# Side-chain swaps in a minibinder against a bacterial four helix bundle protein

The target was a four helix bundle protein from bacteria.

Target sequence: MFKFENLKVYQKALVFADIVYRITNSWPKQEIYGLTNQFRRAAISIALNIAEGSSRTNKDFSHFLSLARGSCFECVAILMIAKNQKLITNNQYLDIYGKCLEMSKMLSSLRTKINGN

Starting binder: NKKLEKLKEKVKAKAKAKVKEYRNGDGDLFSVIDDLMVEILELLNEENVPVQKVFKKLMEKLDDFFFNLDDDYDDGDDIFDLDDLGIEKYFDQ

Predicted structure:
Amino acid sequence: MFKFENLKVYQKALVFADIVYRITNSWPKQEIYGLTNQFRRAAISIALNIAEGSSRTNKDFSHFLSLARGSCFECVAILMIAKNQKLITNNQYLDIYGKCLEMSKMLSSLRTKINGN
Amino acid sequence: NKKLEKLKEKVKAKAKAKVKEYRNGDGDLFSVIDDLMVEILELLNEENVPVQKVFKKLMEKLDDFFFNLDDDYDDGDDIFDLDDLGIEKYFDQ
Repeated sequence: MFKFENLKVYQKALVFADIVYRITNSWPKQEIYGLTNQFRRAAISIALNIAEGSSRTNKDFSHFLSLARGSCFECVAILMIAKNQKLITNNQYLDIYGKCLEMSKMLSSLRTKINGN
Repeated sequence: NKKLEKLKEKVKAKAKAKVKEYRNGDGDLFSVIDDLMVEILELLNEENVPVQKVFKKLMEKLDDFFFNLDDDYDDGDDIFDLDDLGIEKYFDQ
């Protein structure tokens, strides 16, 4: 088992990516190469950056956690656009928004811990 | 442009409140930045700014602002603003 598999934020990022894939499966086909692709890529990048950084020095890990945090905000930006286009319900918006913010705060907390607080 | 100036004033007010929250110990640094980040994105989205094009630069500006805060903060000298974000082109004149 790789070290990053035990990180709670990594586990949440995997669940989050699955949620994004399921929700975007119902989106109109014209969004496949635009908003759907962008949302899925941003969601996957959260987990991938955590995993990539976990095998490196603490300095490098902190950098990759910052990239993962950026991907959380990318998801929020895309989520706002999706709501404007009526691609998601208000309940889906609030749920996904909360998950993004939770992960962002977990990533920031982990960055503080690995930098010696 | 009156809409843009109104938006800038709202952002300044929200940032000032978050600085106070941080300095009072009511939230850690990153939590305050993240909360302010999403609040600003919401305001930008309400004004039809394409938030997917600006969120990275906004995040950089917010991080820079909060990481450079002085313990002796003077409200007149350290004010967060939306200048140089490149959003002026989205507002009617």

All structures and binding effects here were model predictions, and experiments might show something different.

## E to Y at position 42

The first mutant changed E42, on the binder's second helix, which lay against target M80 and hydrogen-bonded to Y97. Its predicted affinity came out about even with the starting design, which remained the template. Tyrosine lost the hydrogen bond and only grazed M80, suggesting that neither contact mattered much.

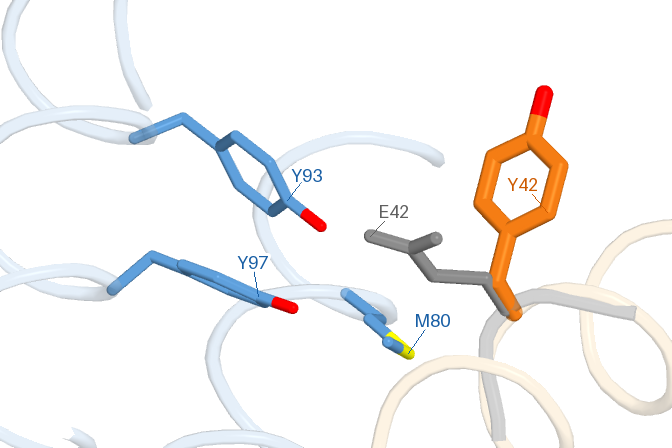
E to Y at position 42 near target M80, Y93 and Y97, with the old side chain gray, the new one orange and target residues blue. In every panel, a dashed line is a polar contact in that particular model; the description keeps to bonds found in a majority of the models.

## D to H at position 34, E to L at 42, Q to H at 52

Binder D34 formed a salt bridge with target R69, touched F73 and hydrogen-bonded to S104. Binder E42 met target M80 and Y97, while Q52, on the third helix, rested on target I81. I judged this mutant a heavy loser for predicted binding. It had no reliable placement on the target, and the three swaps' effects could not be separated.

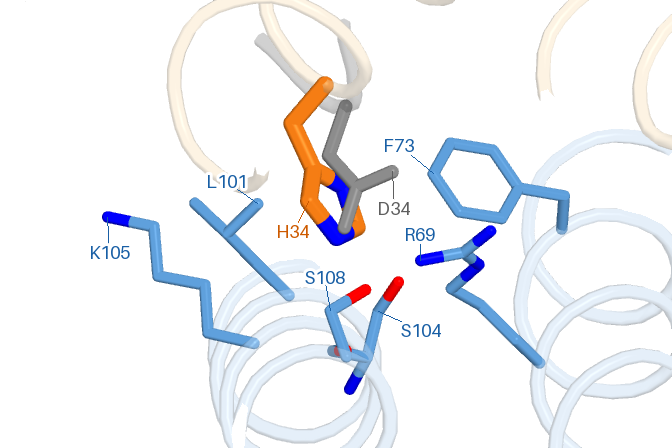
D to H at position 34, with target R69, F73 and S104.

## D to V at position 34

Here D34 changed alone, with its links to target R69, F73 and S104 at stake. Against the template, the computed outcome was strongly negative for binding. Again no convincing complex emerged. Valine can supply neither the salt bridge nor the side-chain hydrogen bond, and losing aspartate could have explained the previous mutant too.

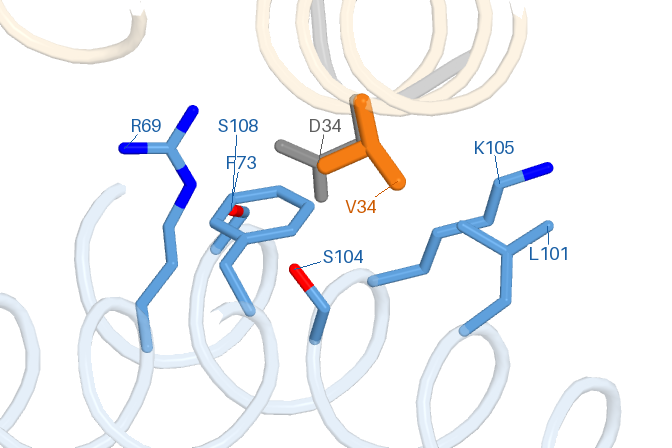
D to V at position 34, laid onto the template's pose beside target R69, F73 and S104.

## F to P at position 30

F30, early in the binder's second helix, leaned on target S108 and R111. The proline mutant's predicted affinity came out ahead, and it became the template. P30 kept only the S108 contact, while neighboring S31 now reached target K105. Proline is often tolerated near the start of a helix, and removing the ring may have let this end settle better.

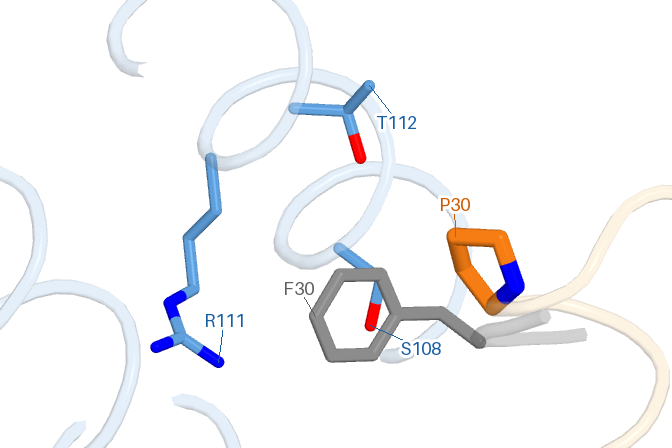
F to P at position 30, with target S108, R111 and T112.

## S to R at position 31

Binder S31 sat against target K105. I counted arginine a major loss for modelled binding. It put a positive charge close to that lysine, so repulsion was the likely cause. Binder V38 also lost touch with target L101.

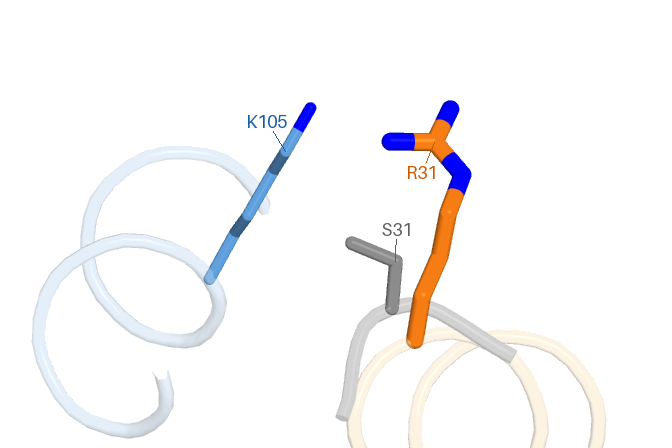
S to R at position 31, beside target K105.

## M to Q at position 37

M37, on the binder's second helix, lay against the ring of target F73. Computed against the template, glutamine was sharply negative for binding. The binder's placement became uncertain, though a polar amide plausibly made a poor partner for that aromatic surface.

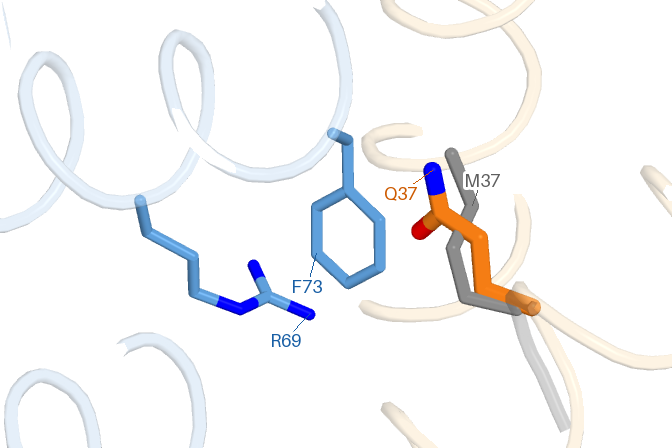
M to Q at position 37, with target R69 and F73.

## M to W at position 59

M59, on the binder's third helix, stretched across target R69, G70 and F73. With tryptophan, predicted affinity fell far behind the template's. There was no trustworthy pose to inspect, but I suspected that the rigid indole could not fit where flexible methionine had.

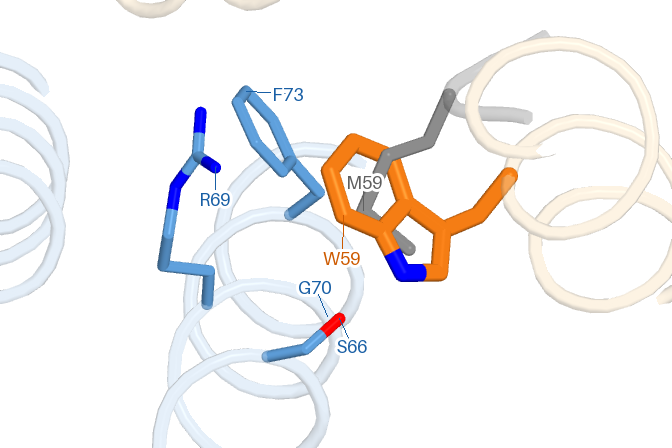
M to W at position 59, with target S66, R69, G70 and F73.

## N to Y at position 45

N45, late in the binder's second helix, touched target M80 and hydrogen-bonded to N84. I rated tyrosine a loser for predicted binding, by a wide margin. It contacted target M80, I81 and N84 and hydrogen-bonded to the M80 backbone, but the bond to N84 was gone. Binder E42, V51 and Q52 lost contact with target Y97, M80 and I81 respectively, as though the ring had wedged them away.

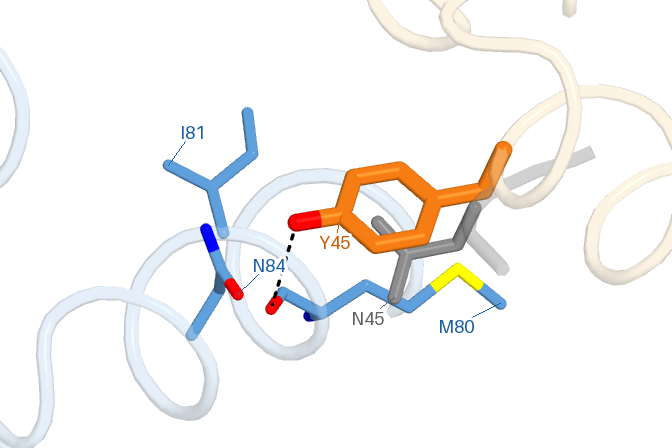
N to Y at position 45, with target M80, I81 and N84.

## V to L at position 38

V38, midway along the binder's second helix, nestled among target F73, Y97 and L101. The computed effect of leucine on binding was negative. It kept those partners and added target V76, but binder E42 came off target M80. The longer side chain probably nudged the helix out of place.

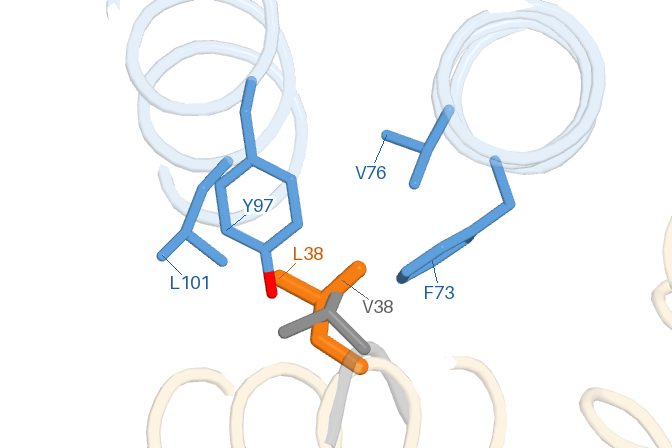
V to L at position 38, among target F73, V76, Y97 and L101.

## M to I at position 37, Q to H at 52, K to R at 56

Binder M37 touched target F73 and binder Q52 touched target I81, while K56, on the third helix, had no lasting partner. This mutant came out ahead in predicted affinity, and all three swaps entered the template. I37 and H52 kept the old contacts, and R56 formed a salt bridge with target E74. That bridge was an appealing explanation, but none of these swaps was tested alone.

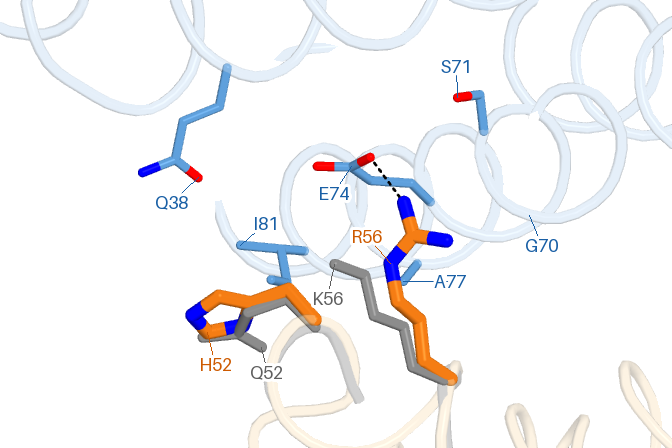
Q to H at position 52 and K to R at 56, with target Q38, S71, E74 and I81.

## N to F at position 45

Binder N45 still met target M80 and hydrogen-bonded to N84. I called phenylalanine a loser for modelled binding. Its ring lay on target M80, I81 and N84 without a hydrogen bond, and binder V51 again lost target M80. Both aromatic swaps suggested that a small polar residue suited this spot better.

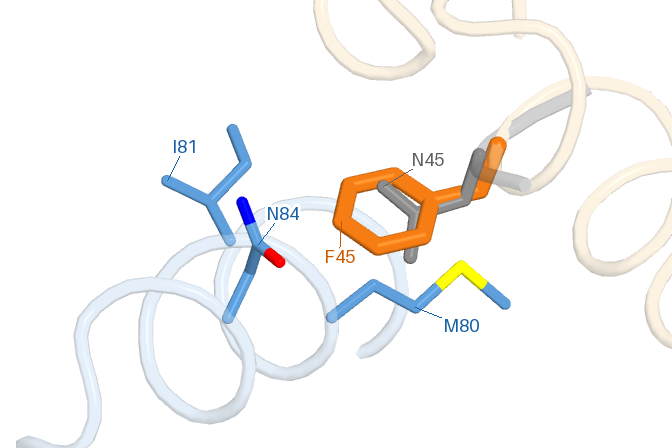
N to F at position 45, with target M80, I81 and N84.

## E to R at position 42

In this template, binder E42 touched only target M80. Reversing its charge left computed binding essentially flat, and the template stayed. Arginine traded M80 for a hydrogen bond to target Y97, consistent with a tolerant position.

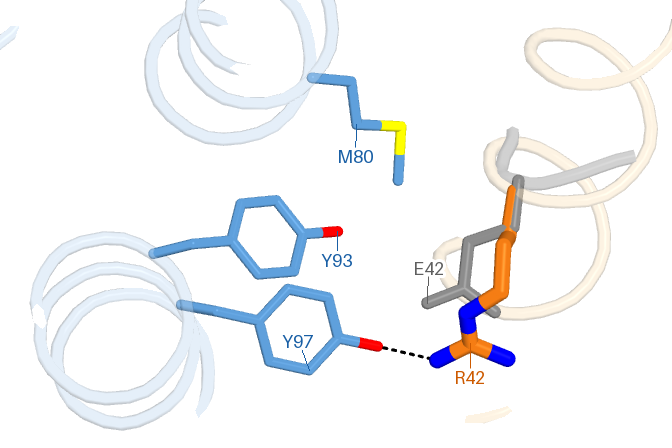
E to R at position 42, with target M80, Y93 and Y97.

## F to A at position 55

F55, on the binder's third helix, covered target F73, E74 and A77. The alanine mutant's predicted affinity came out ahead, making it the template.

A55 touched only F73, but its neighbors gained. Binder H52 hydrogen-bonded to target Q38 and reached I78, and binder R56 hydrogen-bonded to the backbone of target L67. On the binder's second helix, S31 lost its contact and D35 its salt bridge with target K105, and V38 left target F73. Removing the ring apparently let the binder tilt toward its third helix.

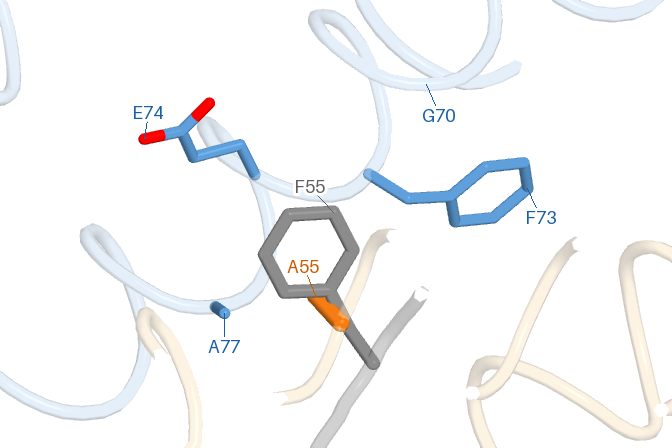
F to A at position 55, with target G70, F73, E74 and A77.

## H to D at position 52, M to N at 59, E to K at 88

Binder H52 engaged target Q38, I78 and I81, and binder M59 covered target R69, G70 and F73. E88, in a binder loop, had no regular partner. I marked this mutant a loser for predicted binding.

D52 kept the bond to target Q38 but lost I78. N59 hydrogen-bonded to target R69 and the S66 backbone, while K88 stayed unengaged. Binder D63, already paired with target R69, added a hydrogen bond to S66 and a salt bridge to R111. These polar gains may not have repaid the loss of nonpolar packing, though no single swap could be blamed.

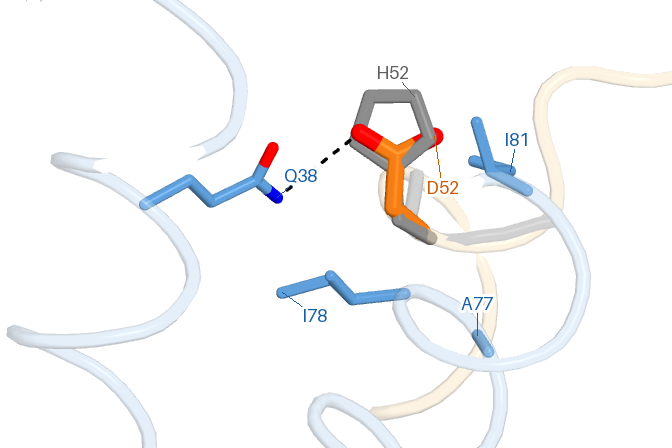
H to D at position 52, with target Q38, A77, I78 and I81.

## D to R at position 34, V to H at 51, A to M at 55

Binder D34 held target R69, F73 and S104. On the third helix, V51 touched target A77 and I81, and binder A55 touched target F73. The computed outcome was strongly negative for binding, with no dependable pose. Arginine facing R69 was a likely culprit, given the earlier swaps at 34, but added bulk at 51 or 55 could have contributed.

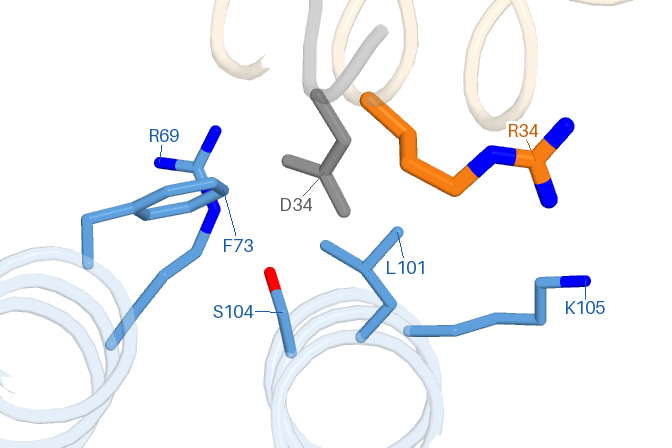
D to R at position 34, laid onto the template's pose beside target R69, F73 and S104.

## E to Q at position 42

Binder E42 still rested on target M80. With glutamine, predicted affinity came out about level, so the template was kept. Q42 made the same contact, again suggesting that charge mattered little here.

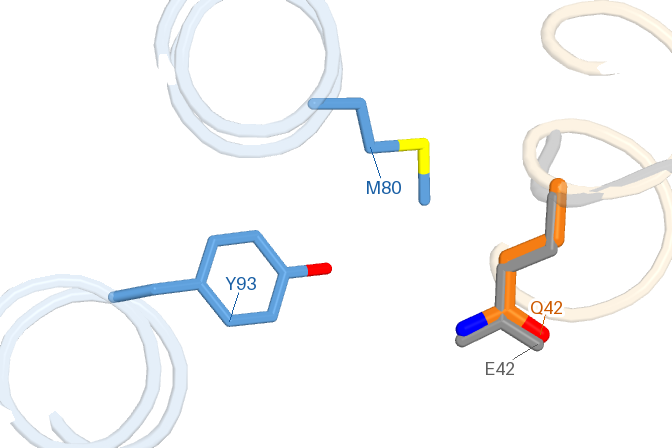
E to Q at position 42, with target M80 and Y93.

## The final design and what the predictions favored

The best design carried F to P at position 30, M to I at 37, Q to H at 52, F to A at 55 and K to R at 56. It was predicted to bind far better than the start, with a confidently modelled interface.

Final binder: NKKLEKLKEKVKAKAKAKVKEYRNGDGDLPSVIDDLIVEILELLNEENVPVHKVARKLMEKLDDFFFNLDDDYDDGDDIFDLDDLGIEKYFDQ

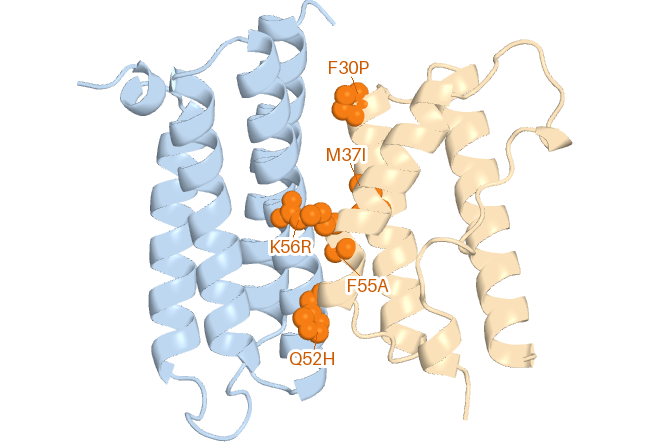
The final complex, with the target pale blue, the binder pale orange and side chains that differ from the start as orange spheres.

The predictions favored two binder helices laying modest nonpolar side chains over the target's F73, A77, M80, I81 and Y97. Binder I37, A55 and M59 surrounded target F73, while binder V38, L41 and V51 covered the rest, and P30 sat against target S108. Polar residues framed this patch. Aspartate at 34, facing target R69 and S104, looked especially important, and asparagine was preferred at 45, facing target N84. Binder H52, R56 and D63 met target Q38, E74 and R69 respectively, although their separate contributions were not established. Position 42 tolerated tyrosine, arginine and glutamine.

The predictions disfavored replacing D34, a positive charge at 31 beside target K105, a polar amide at 37, and larger side chains at 38, 45, 55 and 59. Side chains that let both helices seat well seemed to serve better than bulky ones that made extra contacts of their own.